# Side-chain replacements in a minibinder against UPF0102 protein GX554_04460

The target was the bacterial UPF0102 protein GX554_04460.

Target sequence: MDKRSKGAAGEELAVRYLKKRRYKILCRNFRTKSGEIDIIASKNNATVFIEVKLRNSASFGYPYEAVDKTKATHLQKTALAYLIQNNLSESPCKFEIVSILKDGDEYKIDIIPLDL

Starting binder sequence: QREVEALDNLFRILKAASPDHGDRELEELLAEAKRIRDSRDFDFEAFRSVIREAFRLMRRLLR

Backbone model:
């Protein structure tokens, strides 16, 4: 089993969870020379840029402080490219994390605002 | 208030990308946007107008 199979499984969990929460998936694995965004979705007329984080232990806490300044800048530049390509300059936008915690045989999924 | 936050997100995105271009007009627009955002008598429509203009300029620079 390769690394893409494990990452794809986490992303599929995130997509299913987002759909249950009435997100509309617009794009997956959007990539530019500035970086990559795992999932781009819409909800309530806002464009939502989403990172998926799969973790095995709650002891690492929430990932809201796991995004350093360099990563934040890359996310913002990549998001800008998407907004320009799709003429979304006047649409509200936000960044979120889908946190997937594997706890034994179960998954706990949360959507966490990411303030950049 | 929700609209202000969303527009501020766009401002932050533009500001993060602007150094790559070294464009004086873009930097002046973003400085103007910051001044409006930080003003005591915040003018939402002025803020929106400047951000829209900065976005259009950035679009041209990325073409």
């Amino acid at each position: 089993m390769d690394k893409r199979s494990k990452g794809a499984a986490g992303e599929e969990l995130a997509v299913r969870y987002l759909k249950k929460r009435r997100y509309k998936i617009l794009c997956r694995n959007f990539r530019t020379k500035s970086g990559e965004i795992d999932i781009i979705a819409s909800k309530n007329n806002a464009t939502v840029f989403i990172e998926v984080k799969l973790r095995n232990s709650a002891s690492f806490g929430y990932p809201y402080e796991a995004v350093d300044k360099t990563k934040a800048t890359h996310l913002q530049k990549t998001a800008l490219a998407y907004l320009i390509q799709n003429n979304l300059s006047e649409s509200p936008c936000k960044f979120e994390i889908v946190s997937i915690l594997k706890d034994g045989d179960e998954y706990k999924i949360d959507i966490i605002p990411l303030d950049l | 208030q929700r609209e202000v936050e969303a527009l501020d997100n766009l401002f932050r995105i533009l500001k993060a990308a602007s150094p790559d271009h070294g464009d004086r007009e873009l930097e002046e627009l973003l400085a103007e946007a910051k001044r409006i955002r930080d003003s005591r008598d915040f003018d939402f429509e002025a803020f929106r107008s400047v951000i829209r203009e900065a976005f259009r300029l950035m679009r041209r620079l990325l073409r």

All structures and binding changes described here were predicted by computation, and none was measured.

1. Variant I13M, L14M. Predicted outcome: essentially no change in affinity. In the binder's first helix, I13 lay against target residues Q76, L80 and F95. M13 kept Q76 and L80 but exchanged F95 for A79 and L83, while M14 met target L80 as L14 had. Both side chains stayed hydrophobic, which may explain the tolerance. The starting design remained the running best.

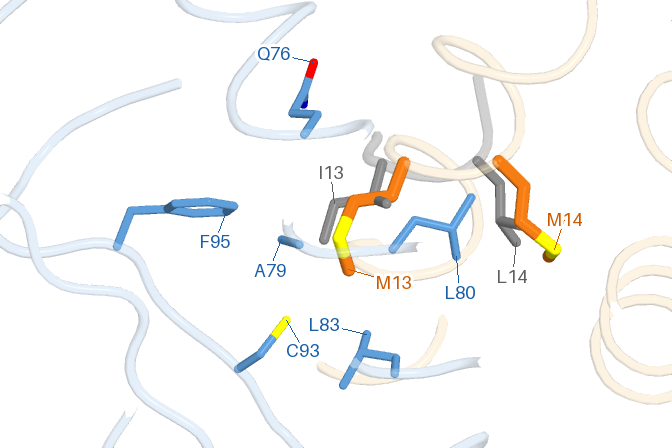
I13M and L14M near target Q76, L80 and F95, with old side chains in gray, new ones in orange and target residues in blue. These views use one predicted model apiece and draw its polar contacts as dashes; the text goes by what most predictions agree on, which may be fewer bonds.

2. A6H with I13V seemed, in the prediction, to diminish affinity. H6, in the first helix, rested on target P92 as alanine had, and V13 retained target Q76, L80 and F95. The unchanged partners did not explain the loss, although the shorter valine may have filled its site less completely. Neither replacement was kept.

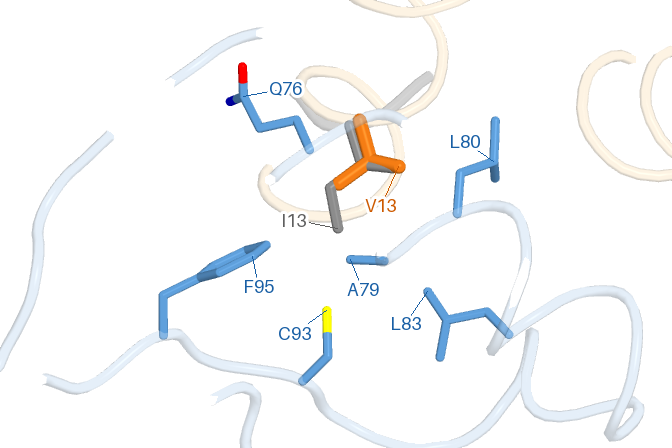
I13V beside target Q76, L80 and F95.

3. Consider A17W with R59T, which was predicted to worsen binding greatly. No reliable bound structure emerged. Binder A17 had only grazed target K77 and L80, and R59, in the third helix, had hydrogen-bonded to target N87. Tryptophan may have been too bulky for the space, but its effect could not be separated from that of T59. The starting design stood.

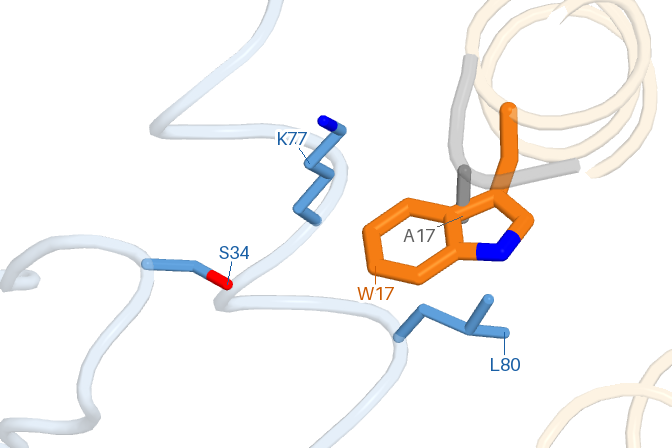
A17W next to target K77 and L80.

4. The D20N, F55R variant probably bound far less strongly, according to the model, which could not place it with confidence. Binder D20 had formed a salt bridge with target K77, and F55, in the third helix, had covered target L80, L83, I84 and S89. Removing the first charge and putting another on a largely hydrophobic patch could each have been costly. The variant was discarded.

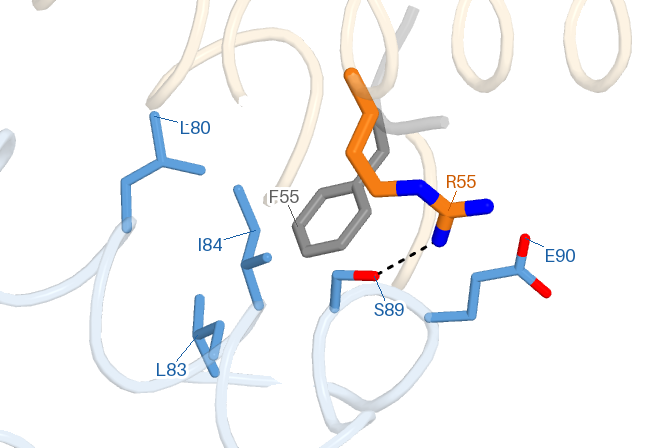
F55R facing target L80, L83, I84 and S89.

5. The model indicated that I13S with D20Y greatly weakened the interface, leaving the binding geometry uncertain. Small, polar serine could hardly have reproduced the packing of binder I13 against target L80 and F95, and tyrosine offered no negative charge to target K77. Either change could have been responsible, and neither was retained.

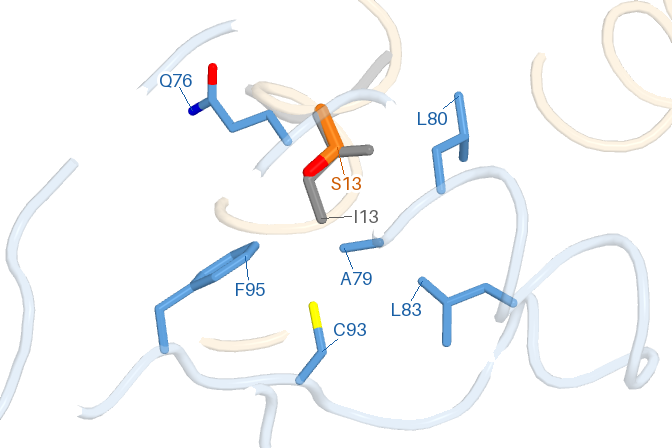
I13S among target Q76, L80 and F95.

6. Variant A6W, I13L. Predicted outcome: gain of affinity. W6 lay on target P92, as alanine had, but offered the proline ring a broad aromatic face. L13 preserved the contacts with target Q76, L80 and F95 and also reached A79, while binder M58 gained target I84. Fuller hydrophobic packing was a plausible cause, though neither replacement could be credited alone. Both entered the new running best.

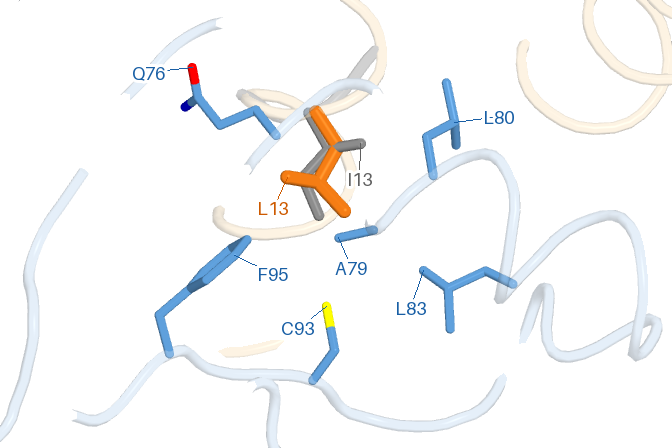
I13L with target Q76, A79, L80 and F95.

7. L14F with R52M appeared to diminish predicted affinity. F14 still touched target L80. In the third helix, R52 gave up its salt bridge with target E90, and the uncharged M52 lay against target S89 instead. Some contacts formed elsewhere, including binder W6 with target E90, but binder F55 lost target L80 and binder R59 lost its hydrogen bond to target N87. The missing charge pair or a shift caused by the larger F14 could account for the result. The running best was unchanged.

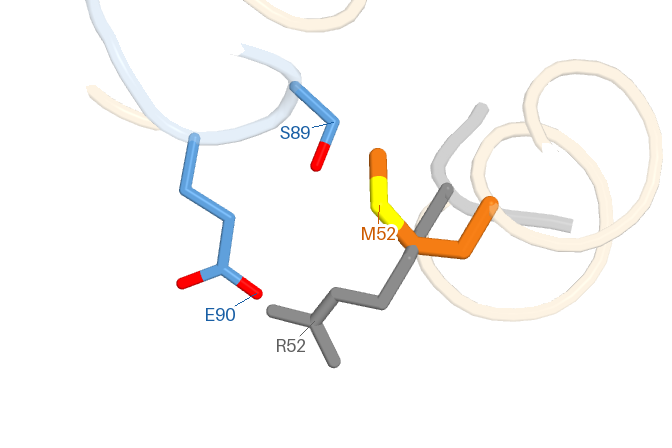
R52M near target S89 and E90.

8. Consider L7F with R59G, which was predicted to improve binding. Binder L7, in the first helix, had no persistent partner, whereas F7 lay against E90 in a target loop, and binder L10 gained the adjacent S89. G59 surrendered the arginine's hydrogen bond to target N87 and most of its contact with I84. Salt bridges from binder R12 and R48 to target D115 and E90, respectively, also disappeared. Added packing on the loop may have outweighed these polar losses. This variant became the running best.

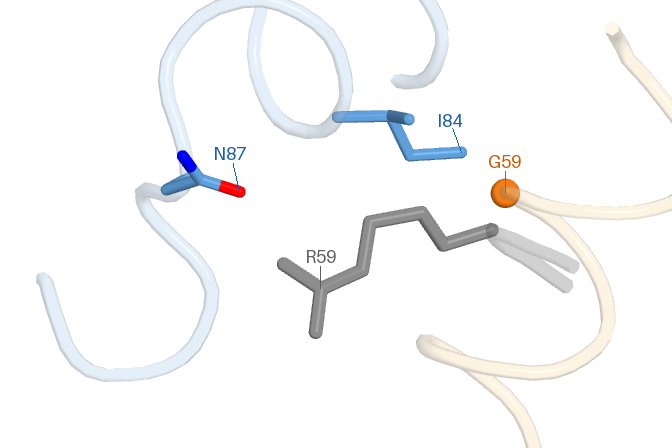
R59G beside target I84 and N87.

9. The F7Y, L10N variant was expected to bind less strongly. Y7 hydrogen-bonded to target E90, and N10 to the backbone of target S89, in place of the packing supplied by F7 and L10. Binder R12 also recovered its salt bridge with target D115. Polar groups must shed water to form such bonds, so the exchange may have returned less than the nonpolar contacts had. Both replacements were dropped.

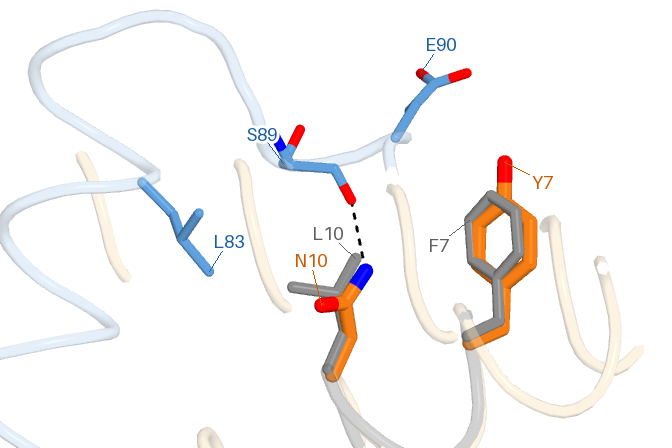
L10N and F7Y at target L83, S89 and E90.

10. According to the model, L13I with D20G greatly weakened the interface. I13 kept target L80 and F95 but lost Q76. G20 had no lasting contact, whereas aspartate had both packed against target K77 and paired with its charge. Glycine may also have destabilized the first helix. Since isoleucine had been workable in the starting design, D20G was the likelier main cause, although it was not tested alone. The running best stood.

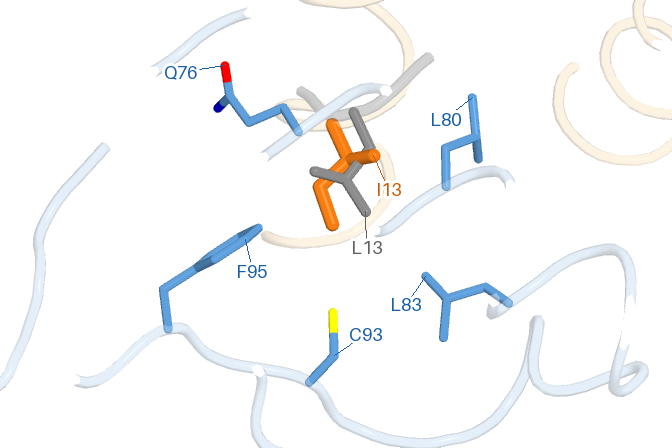
L13I near target Q76, L80 and F95.

11. Variant F7Y, L13E. Predicted outcome: large loss of affinity. The model found no dependable way to dock this binder. Glutamate would have brought a charge to the site where binder L13 met the hydrophobic target residues L80 and F95. F7Y, at the contact with target E90, had still allowed a defined complex in variant 9, so suspicion fell mainly on L13E. Neither was carried forward.

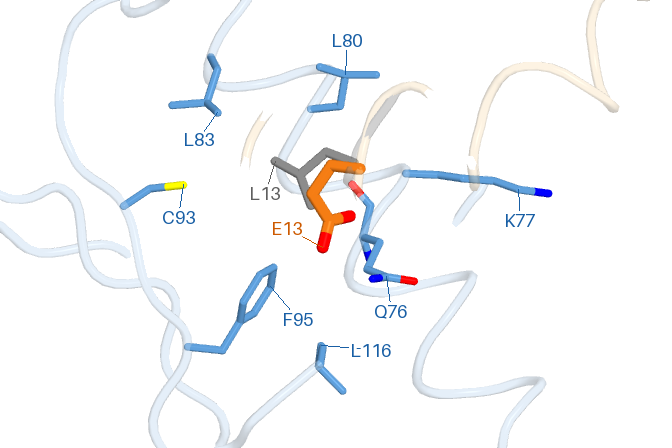
L13E, with the variant superimposed on the earlier design's pose, near target Q76, L80 and F95.

12. L14F with F55V seemed to diminish predicted affinity sharply. F14 remained on target L80, but V55 kept only target I84 and S89, losing L80 and L83. Binder W6 and F7 also parted from target P92 and E90, respectively. New contacts from binder R48 to target E90 and binder L62 to target L80 evidently did not compensate. Valine may have been too short to span the patch, with F14 possibly adding to the displacement. The variant was set aside.

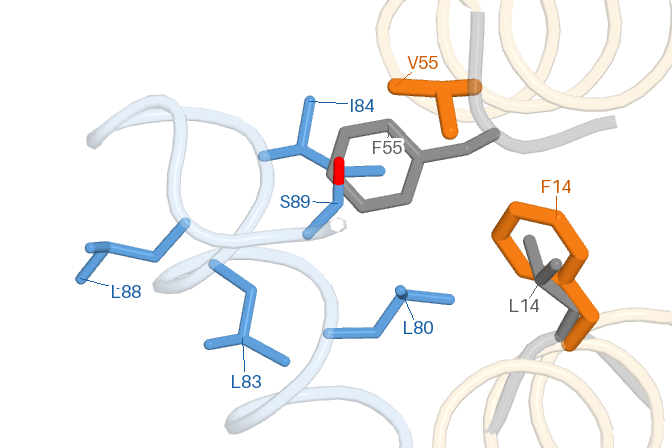
F55V and L14F opposite target L80, L83 and I84.

13. Consider A16V with F55M, which the model expected to improve binding. In the first helix, A16 had touched only target Q76, whereas V16 extended to T73 and K77. M55 released target L83 and S89 but, unlike V55, held both L80 and I84. Binder L62 gained target A81 and binder R52 packed against target E90, while binder N9 lost its hydrogen bond to the backbone of target C93 and binder L14 eased away from target L80. A larger side chain at 16 and a flexible one at 55 may together have fitted the target helix better. Both were adopted into the running best.

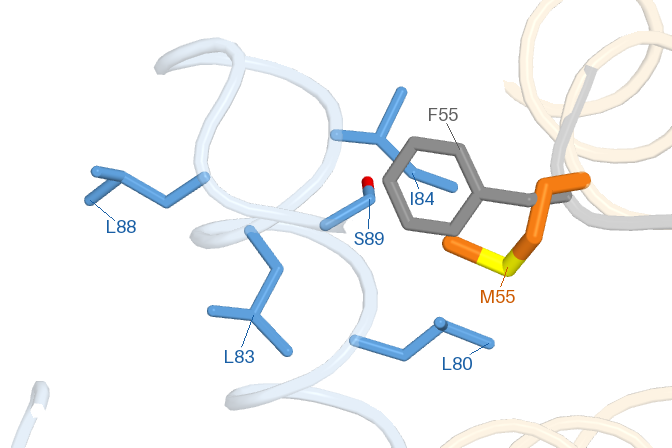
F55M against target L80, L83 and I84.

14. The W6G, L10Q variant probably bound far less strongly, by the model's estimate. Binder W6 had by now spread across target E90, S91 and P92, whereas G6 only brushed P92 and C93. Q10 traded the leucine's packing on target S89 for a hydrogen bond to the backbone of S91. Several earlier contacts returned, including binder N9 with target C93, but apparently could not make up for the reduced nonpolar cover of the loop. The running best was retained.

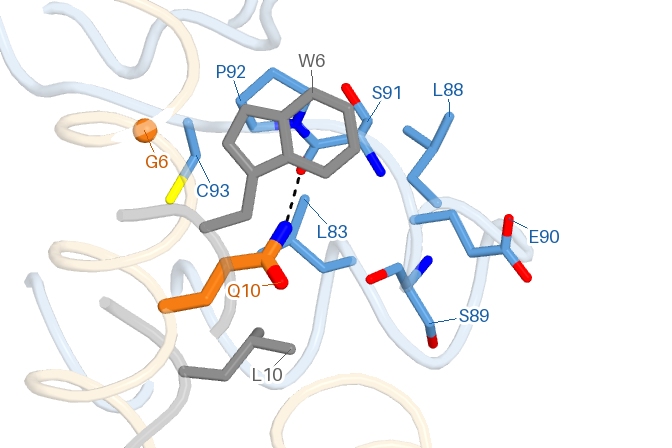
L10Q and W6G along target S89, E90, S91 and P92.

15. The model suggested that W6E with F7Y greatly weakened the interface. E6 kept target P92 but lost E90 and S91, and Y7 again replaced packing on target E90 with a hydrogen bond. Besides removing a broad ring, W6E placed a negative charge near the acidic target E90, which may have been repulsive. Neither replacement was kept.

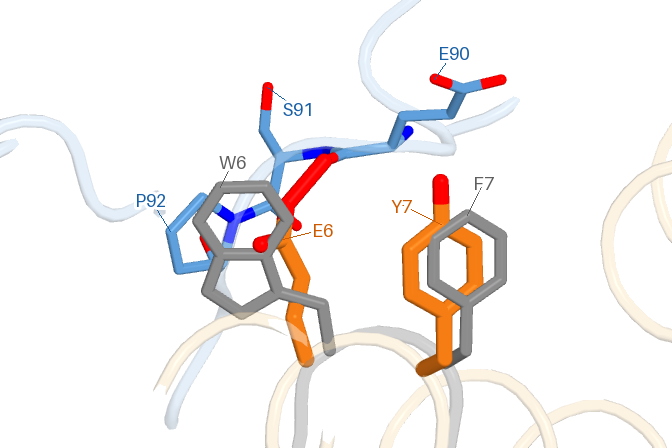
W6E and F7Y beside target E90, S91 and P92.

16. Variant L13I, L14F. Predicted outcome: large loss of affinity. No trustworthy complex was obtained. Binder L13 had lain against target Q76, L80 and F95, while L14 had only skimmed L80. Both replacements were hydrophobic, so shape was the likelier problem: a branch close to the backbone at 13 and a bulky ring at 14 may have crowded the target helix. The running best did not change.

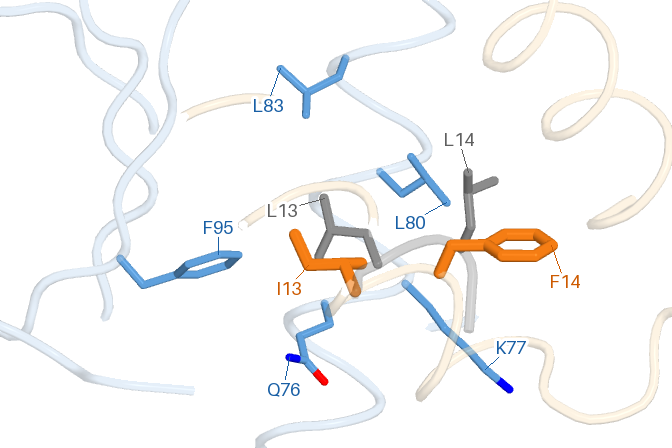
L13I and L14F near target Q76, L80 and F95.

The best design overall was variant 13, which carried A6W, L7F, I13L, A16V, F55M and R59G. It was predicted to bind far better than the starting design, with a confidently modelled interface.

Final binder sequence: QREVEWFDNLFRLLKVASPDHGDRELEELLAEAKRIRDSRDFDFEAFRSVIREAMRLMGRLLR

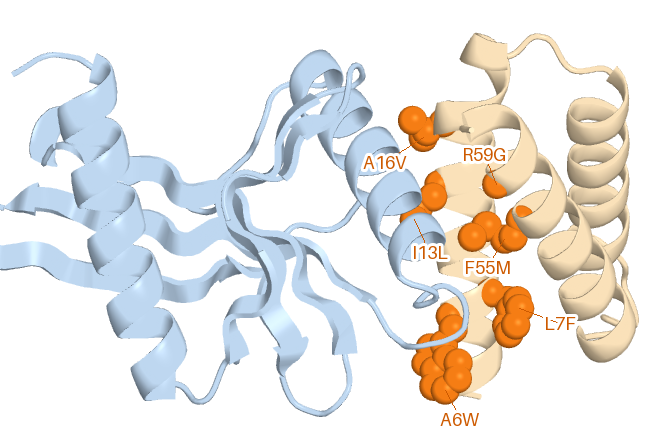
The whole final complex, with the target in pale blue, the binder in pale orange and side chains that differ from the start as orange spheres.

Because replacements came in pairs, preferences at single positions remained inferences. The predictions favored nonpolar cover of two target regions. On the target helix and neighboring strand, binder L13 met Q76, L80 and F95, and binder V16 met T73, Q76 and K77. From the binder's third helix, M55 and M58 covered target L80 and I84, and L62 reached target A81. On the target loop from S89 to P92, the favored binder residues were aromatic W6 and F7 and aliphatic L10. The best design also retained salt bridges from binder D20 to target K77 and from binder R52 to target E90, whereas the hydrogen bonds from binder N9 and R59 appeared dispensable.

The predictions disfavored variants with polar or charged residues at binder positions 10, 13 or 55, valine at 13 or 55, glycine, glutamate or histidine at 6, tyrosine at 7, or bulky aromatics at 14 or 17. Variants that replaced D20 or R52 also fared worse. Overall, the model favored well-fitted hydrophobic side chains flanked by complementary charges, and new hydrogen bonds to the target loop did not appear to repay the packing they displaced.